A tryptophan stands out on the loop side of this site, with a methionine, a lysine, an arginine and an asparagine for company. Beside it runs a strand surface where lysines alternate with glutamates, and further along come a greasy patch built around a tyrosine, a proline and valines, a lone arginine, and a phenylalanine near the far edge. A binder here has to satisfy several kinds of chemistry at once.

The target was a DUF4279 domain-containing protein from Pseudomonadota, and the binder was a minibinder of 76 residues. Nobody measured binding here: the structures, contacts and outcomes below were all computed by a structure prediction model.

Target sequence: MSYKRSASLTFRGFEVNPEVVQSMVGVDAKLLGEKGSPMKANRSNVWQKSFAKFEIEFADDFPICGMIPALLNHASGLKNLCAIRNRISPEFIEVNLVLPIRSSESQEDGFLEIDTLGELYELRATVGFSFV

Starting binder sequence: MKKREVRKKLKELEKKLNEKHGGKRFLIALLPNPFSDDDDVKDIELEIISEEGRYDAFANANDDLDEFLEEVLEDV

Predicted complex (target, then binder):
């Protein structure tokens, strides 16, 4: 029994239509939400901030150090992502790694390379980890 | 609400999902929110993971947590 790892990049807190952000990135978003639109069809709860979330999955043995570079490349690369940030002025850019570890037969470890840290700094993205 | 209380409820939800699906193992990832405090959890974003796929769920800070989790249990 194995669970895939995932990495996601979310632009959040911008004023343009989230579908425009998806078009600028050039790949399908995992999830879009428009500020003021219903979160579910039969509920009054609405998204408080617009967002566009892009995600890729990895095999459970894919090296952790490679996940963020692959995510950024999937999402059109650092240069384009920074251009999008400049155009839409999001309140947040969030990179999240979801790392299933309960099914691992051995101790898990990983690292982020200095170049990866540099890319996140240039993008002004936070990095979050969820170990499950 | 405190983050540890949220995590306790997520553990209960995980058990219920596993029971609902014949003991199939689900994992529930609480995505980090750098703007929440441990004593004052804001928006909740979940990724519910199985071998077959993933389900995203989101609750605003003011949503009723128990109601939200029951909806997740129904949807997954």
């Amino acid at each position: 029994m194995s669970y895939k790892r995932s990495a996601s990049l979310t632009f959040r807190g911008f004023e343009v239509n989230p579908e425009v952000v998806q078009s600028m990135v050039g790949v399908d978003a995992k999830l879009l939400g428009e500020k003021g639109s219903p979160m579910k069809a039969n509920r009054s709860n609405v998204w408080q901030k617009s967002f566009a979330k892009f995600e890729i999955e990895f095999a459970d043995d894919f090296p952790i150090c490679g996940m963020i570079p692959a995510l950024l490349n999937h999402a059109s690369g650092l240069k384009n992502l920074c251009a999008i940030r400049n155009r839409i002025s999001p309140e947040f850019i969030e990179v999240n790694l979801v790392l299933p570890i309960r099914s691992s037969e051995s101790q898990e470890d990983g690292f982020l390379e200095i170049d990866t840290l540099g890319e996140l700094y240039e993008l002004r993205a936070t990095v979050g980890f969820s170990f499950v | 609400m405190k983050k540890r209380e949220v995590r306790k409820k997520l553990k209960e939800l995980e058990k219920k999902l596993n029971e609902k699906h014949g003991g199939k193992r689900f994992l529930i990832a609480l995505l980090p929110n750098p703007f929440s405090d441990d004593d004052d959890v804001k928006d909740i974003e979940l990724e519910i993971i199985s071998e077959e796929g993933r389900y995203d769920a989101f609750a605003n800070a003011n949503d009723d947590l128990d109601e939200f989790l029951e909806e997740v249990l129904e949807d997954v």

In the starting model, the binder's Phe58 sat against the target's Met39 and Trp47, while its Leu27 covered the target's Tyr3, Pro100 and Val132. Binder acids reached for target bases: Glu14 for Arg102, Glu45 for Arg12 and Lys53, and Glu71 for Lys40 and Arg43. This design was the first current lead.

Trial 1 combined three substitutions. Grafting Arg54 to Glu, Glu67 to Ala and Glu71 to Asp onto the current lead loosened its predicted grip on the target. On binder strand 3, Arg54 had paired with the target's Glu57 and hydrogen-bonded to the backbone of Lys4. Glu54 found Ser6 and Lys30 instead, but sat close to Glu55 and Glu57, and repulsion between these acids probably hurt. On helix 2, Asp71 kept the salt bridge to Arg43 and lost the one to Lys40, while Ala67 made only slight contact with Arg43. The lead stayed as it was.

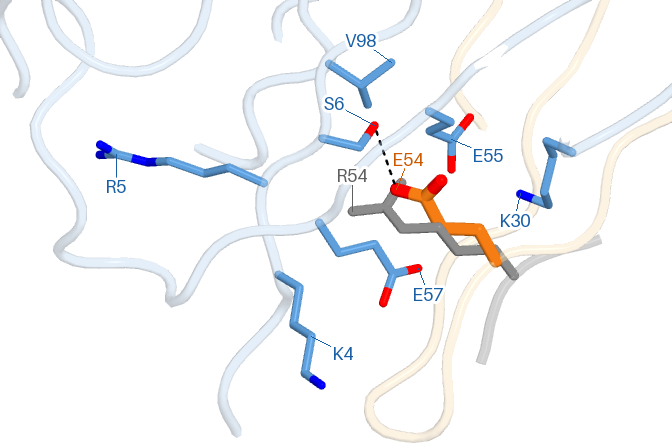
Close-up of Arg54 to Glu, with the old side chain in gray, the new one in orange and the target's Lys30, Glu55, Glu57 and neighboring residues in blue. Throughout, dashed lines are the polar contacts of just the one model drawn; a bond that most other predictions lack is treated as absent in the text.

Trial 2 went back to strand 3. The Arg54 to Lys, Asp56 to Tyr variant was a keeper, predicted to bind the target better. Lys54 formed salt bridges with the target's Glu55 and Glu57 and a hydrogen bond with Ser6. Asp56 had paired with Lys30 and Lys53 but lay near Glu55; Tyr56 rested on Lys30 and Leu31 and hydrogen-bonded to Glu55. Removing an acid from beside Glu55 may have helped. Both substitutions were carried forward.

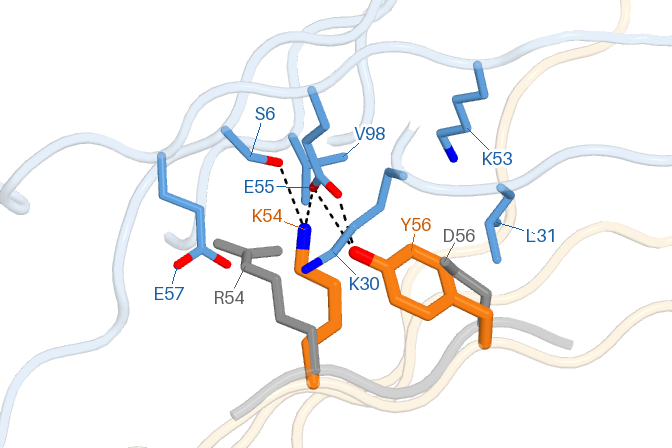
Close-up of Arg54 to Lys and Asp56 to Tyr, with the target's Ser6, Lys30, Leu31, Lys53, Glu55, Glu57 and Val98.

Trial 3 tried Phe35 to Tyr with Asp75 to Thr; binding to the target rose, per model. Tyr35, on a binder loop, kept its predecessor's contact with the target's Phe92 and exchanged Thr126 for Glu94. On helix 2, Asp75 had held a salt bridge with Lys40, and Thr75 touched nothing steadily. Keeping an aromatic ring against Phe92 probably mattered, and the lost salt bridge was evidently affordable in this pairing. Both substitutions joined the lead.

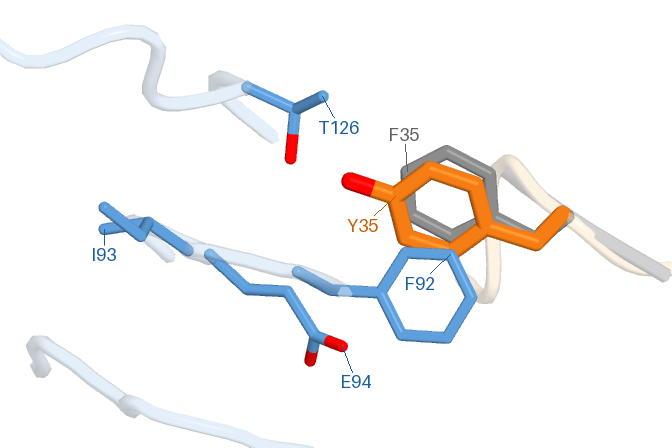
Close-up of Phe35 to Tyr, with the target's Phe92, Ile93, Glu94 and Thr126.

Trial 4 changed Glu14 to Val, Leu27 to Asn and Glu71 to Lys. If I had to sum up that set in a word, it would be worse, and by a large predicted margin. The model could not place the variant reliably, so its new contacts can't be read. What was at stake is clear: Glu14's salt bridge with the target's Arg102, Leu27's greasy contacts with Tyr3, Pro100 and Val132, and Glu71's salt bridge with Lys40. Lys71 would have set positive against positive, a likely part of the trouble. The lead stood.

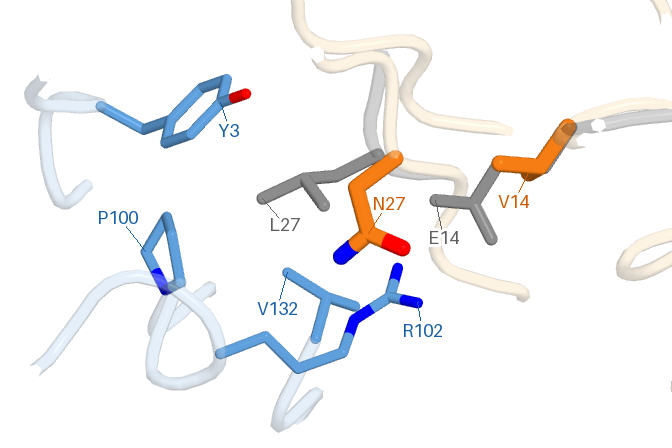
Close-up of Leu27 to Asn and Glu14 to Val, laid onto the earlier design's pose, with the target's Tyr3, Pro100, Arg102 and Val132.

Trial 5 touched three separate places. Grafting Arg25 to Lys, Leu30 to Phe and Asp63 to Thr onto the current lead improved its predicted grip on the target. Lys25 kept the backbone hydrogen bond to the target's Tyr3, and Thr63 kept the hydrogen bond to Asn45. On strand 1, Leu30's backbone hydrogen bond to Ser130 disappeared, leaving Phe30 in only light contact there. Pro32 also lost Asn96, and Lys54 lost its salt bridge with Glu57. The contacts don't explain the gain. All three substitutions were carried forward.

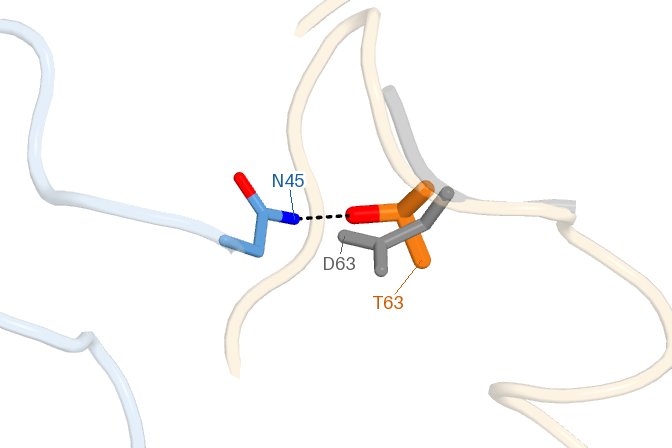
Close-up of Asp63 to Thr, with the target's Asn45.

Trial 6 worked on two greasy positions. The Ile49 to Phe, Phe58 to Leu variant was a drop, predicted to bind the target far worse. Phe49, on strand 2, still met the target's Tyr3 and added Val98 and Pro100; Leu58 kept Leu31 and Trp47. Elsewhere, Leu27 lost Pro100, Glu45 lost Arg12, and Glu51 lost its hydrogen bond to the backbone of Ser2. The larger side chain at 49 may have disturbed its neighbors. The lead was unchanged.

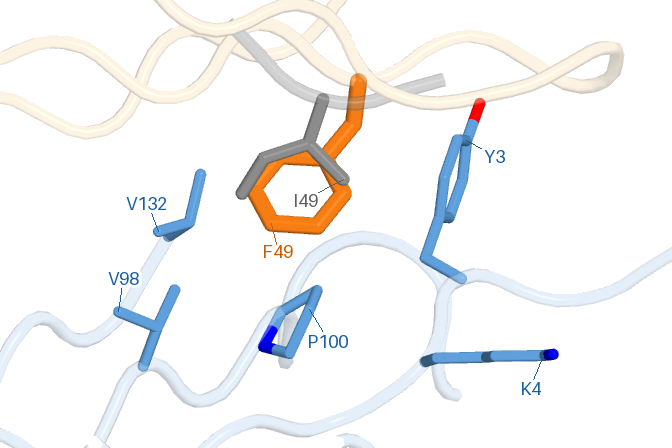
Close-up of Ile49 to Phe, with the target's Tyr3, Lys4, Val98, Pro100 and Val132.

Trial 7 tried Tyr56 to Arg, Phe58 to Tyr and Glu71 to Pro; binding to the target dropped sharply, per model. Again no reliable placement emerged. In the lead, Tyr56 lay on the target's Lys30 and Leu31, Phe58 on Leu31 and Trp47, and Glu71 bridged Lys40 and Arg43. Arg56 would have brought positive charge near Lys30, which may have counted against it, though the three effects can't be separated. The lead stood.

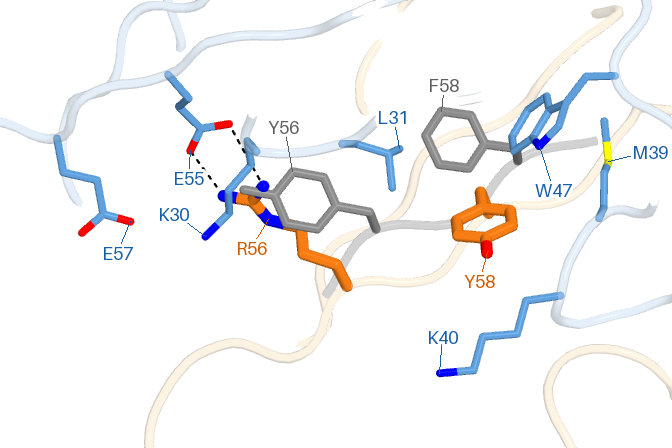
Close-up of Tyr56 to Arg and Phe58 to Tyr, with the target's Lys30, Leu31, Trp47, Glu55 and neighboring residues.

Trial 8 changed Glu45 to Phe and Asn60 to Gln. If I had to sum up the pair in a word, it would be worse, by a wide predicted margin. Glu45 had formed salt bridges with the target's Arg12 and Lys53; Phe45 leaned on Leu31 and Lys53 instead. Gln60 kept Met39 and the hydrogen bond to Val46's backbone, gained Gln48 and lost its hydrogen bond to Asn45. An uncharged ring probably could not replace an acid between two bases. The lead remained.

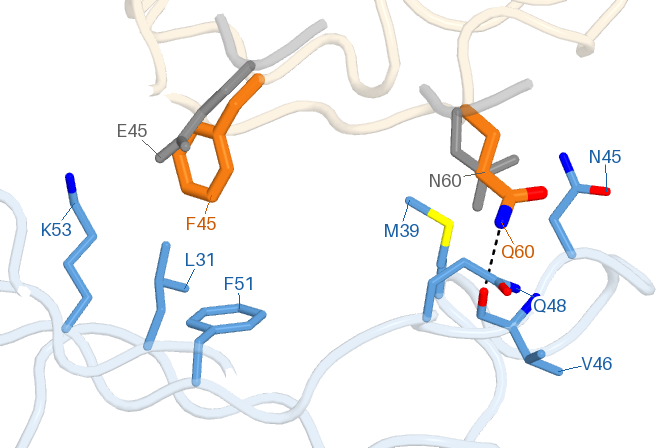
Close-up of Asn60 to Gln and Glu45 to Phe, with the target's Leu31, Asn45, Val46, Gln48, Lys53 and neighboring residues.

Trial 9 covered strands 1 and 3. Grafting Ala29 to Asn and Phe58 to His onto the current lead greatly loosened its predicted grip on the target. Asn29 gained a hydrogen bond to the target's Ser130 and contact with Val132, and His58 still touched Leu31 and Trp47. But Leu27 lost Pro100, Ile49 lost Tyr3, and Tyr56 lost Leu31. Added polarity in greasy surroundings may be the reason. The lead was kept.

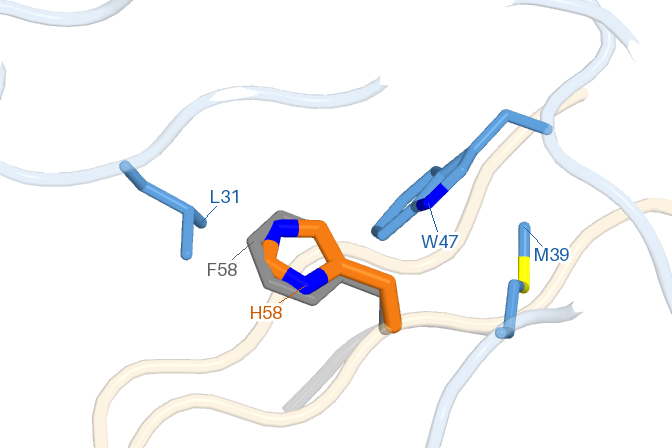
Close-up of Phe58 to His, with the target's Leu31, Met39 and Trp47.

Trial 10 paired a helix 1 position with strand 2. The Glu14 to Arg, Ile49 to Tyr variant was a drop, predicted to bind the target far worse. Arg14 lost the salt bridge with the target's Arg102 and held no steady contact, as expected when like charges meet. Tyr49 kept Tyr3, added Val98 and hydrogen-bonded to Ser6, while Lys54 gave up its own hydrogen bond to Ser6. The lead stayed put.

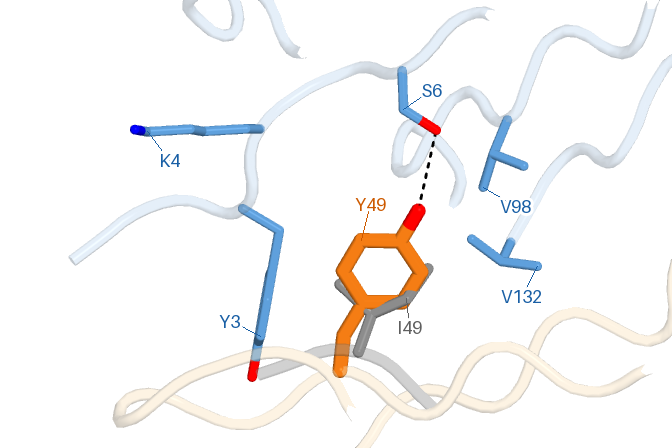
Close-up of Ile49 to Tyr, with the target's Tyr3, Lys4, Ser6, Val98 and Val132.

Trial 11 tried Leu27 to Tyr with Ala29 to Leu; binding to the target dropped heavily, per model. No trustworthy placement came out. Leu27 had covered the target's Tyr3, Pro100 and Val132, with Ala29 just grazing Val98, Ser130 and Val132. Both new side chains were larger, so crowding is a plausible cause. The lead stood.

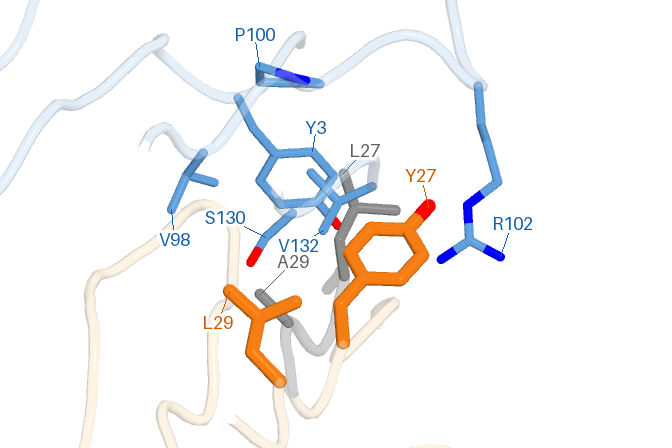
Close-up of Leu27 to Tyr and Ala29 to Leu, with the target's Tyr3, Val98, Pro100, Ser130, Val132 and Arg102.

Trial 12 changed two loop residues, Phe26 to Leu and Pro32 to Val. If I had to sum up the pair in a word, it would be worse, again by a large predicted margin. Phe26 had lightly touched the target's Tyr3, and Pro32 had rested on Gly128; neither replacement held a steady contact. Glu45 also lost Arg12, and Glu51 its hydrogen bond to Ser2's backbone. Why such small changes cost so much isn't clear from the contacts. The lead was unchanged.

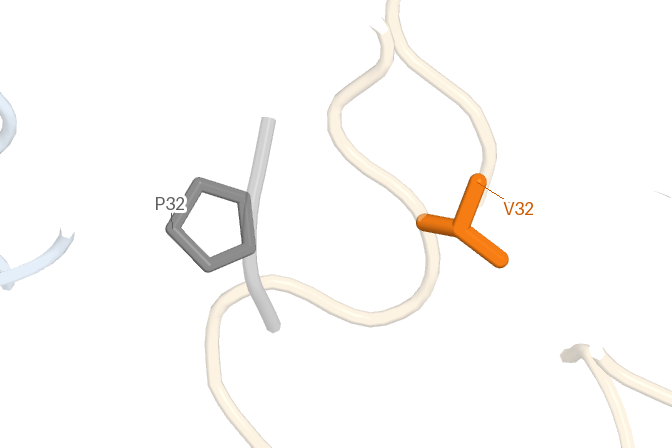
Close-up of Pro32 to Val, with the old binder laid onto the new pose and no target residue close enough to be drawn.

Trial 13 mixed a loop, a strand and a helix. Grafting Pro34 to Gln, Glu45 to Ser and Glu71 to Arg onto the current lead greatly loosened its predicted grip on the target. Gln34 gained hydrogen bonds to the target's Thr126 and to the backbones of Val95, Val127 and Gly128. Ser45 and Arg71, however, held nothing steadily, ending salt bridges with Arg12, Lys53, Lys40 and Arg43. Losing two acids facing bases probably outweighed the new hydrogen bonds. The lead remained.

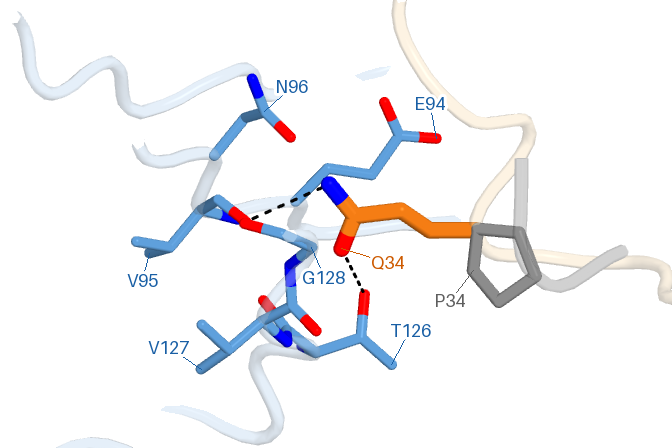
Close-up of Pro34 to Gln, with the target's Glu94, Val95, Thr126, Val127, Gly128 and Asn96.

Trial 14 returned to strands 2 and 3. The Glu47 to Ala, Phe58 to Asn variant was a drop, predicted to bind the target far worse. Glu47 had bridged the target's Lys53 despite lying near Glu55; Ala47 reached neither. Asn58 kept Trp47 but lost Leu31. A small polar side chain is a likely poor match for that greasy pair. The lead was kept.

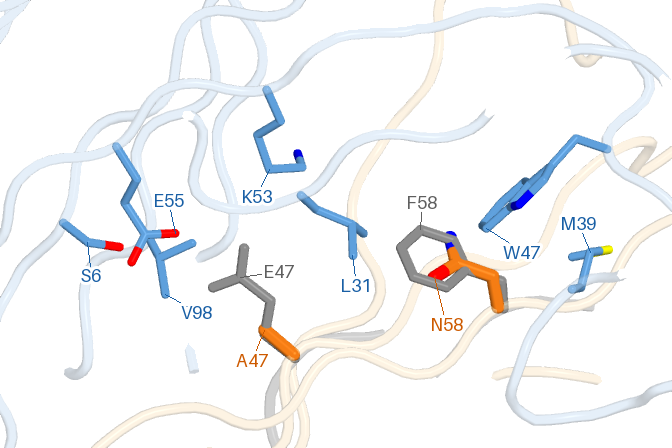
Close-up of Phe58 to Asn and Glu47 to Ala, with the target's Leu31, Trp47, Lys53, Glu55 and neighboring residues.

Trial 15 tried Phe30 to Arg with Tyr56 to Ala; binding to the target dropped sharply, per model. Arg30 hydrogen-bonded to the target's Asn96, but Ala56 lost Lys30, Leu31 and Glu55. The whole binder shifted, and Leu27 came away from Tyr3 and Pro100. Alanine was probably too small to fill tyrosine's role. The lead stood.

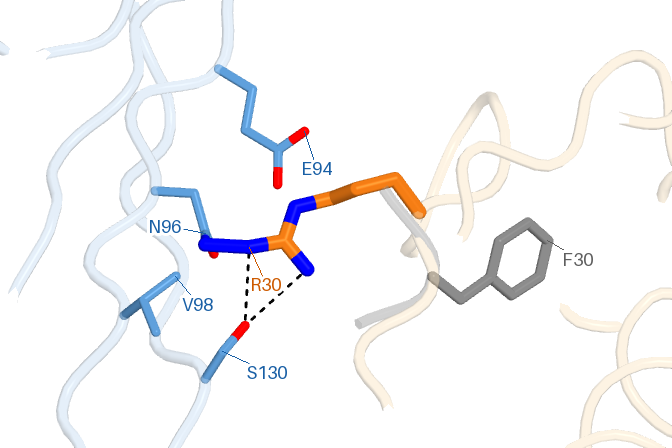
Close-up of Phe30 to Arg, with the old binder laid onto the new pose and the target's Glu94, Asn96, Val98 and Ser130.

Trial 16 changed Tyr35 to Asn and Glu71 to Tyr. If I had to sum up the pair in a word, it would be worse, as predicted. Asn35 still touched the target's Phe92, but without an aromatic ring. Tyr71 settled on Ala41, giving up Glu71's salt bridges with Lys40 and Arg43, and that lost charge pairing is a likely cost. The lead did not change.

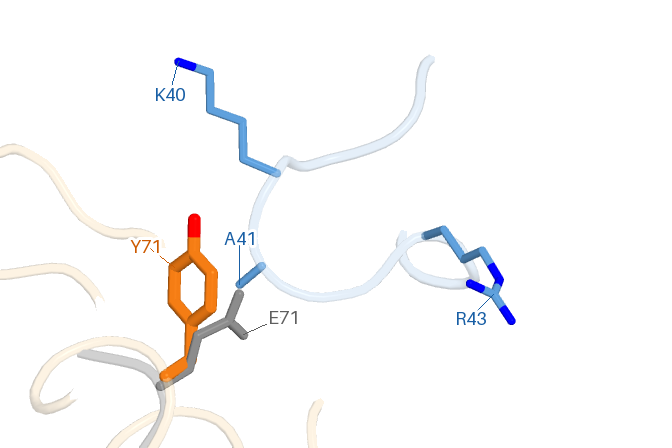
Close-up of Glu71 to Tyr, with the target's Lys40, Ala41 and Arg43.

The overall best was therefore the design that emerged from trial 5, predicted to bind far better than the start. It carried Arg25 to Lys, Leu30 to Phe, Phe35 to Tyr, Arg54 to Lys, Asp56 to Tyr, Asp63 to Thr and Asp75 to Thr.

Final binder sequence: MKKREVRKKLKELEKKLNEKHGGKKFLIAFLPNPYSDDDDVKDIELEIISEEGKYYAFANANTDLDEFLEEVLETV

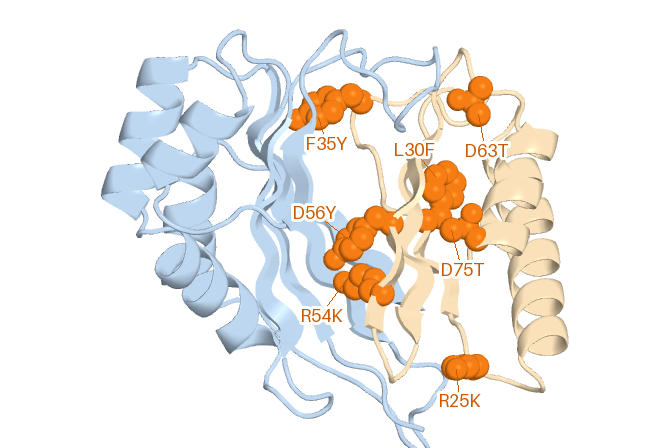
The whole final complex, with the target in pale blue, the binder in pale orange and the side chains that differ from the start as orange spheres.

What did this target want from a binder? Every trial combined substitutions, so these lessons are tentative. The predictions favored acids facing the target's bases: Glu14 at Arg102, Glu45 at Arg12 and Lys53, Glu47 at Lys53, and Glu71 at Lys40 and Arg43. Every set that replaced one of them fared worse, including one that merely shortened Glu71 to Asp. Beside the target's Glu55 and Glu57, they favored Lys at 54 over Glu, with Tyr at 56 next door.

For the greasy surfaces, the predictions favored Leu27 and Ile49 around Tyr3, and Phe58 against Leu31 and Trp47. Larger aromatics at 27 or 49, and Leu, Tyr, His or Asn at 58, all appeared in losing sets. An aromatic at 35 suited Phe92, with Tyr in a winning set and Asn in a losing one. Pro32 and Pro34 also looked best left alone, though the reasons are less clear. Lys25, Phe30, Thr63 and Thr75 came in with winning sets, but their individual value is unknown.

The things to avoid, on these predictions, are a positive charge facing Arg102, Lys40 or Arg43, an acid at 54, and trading an established salt bridge or greasy contact for new hydrogen bonds. Gln34, Asn29 and Tyr49 all gained hydrogen bonds, and each belonged to a variant predicted to bind far worse.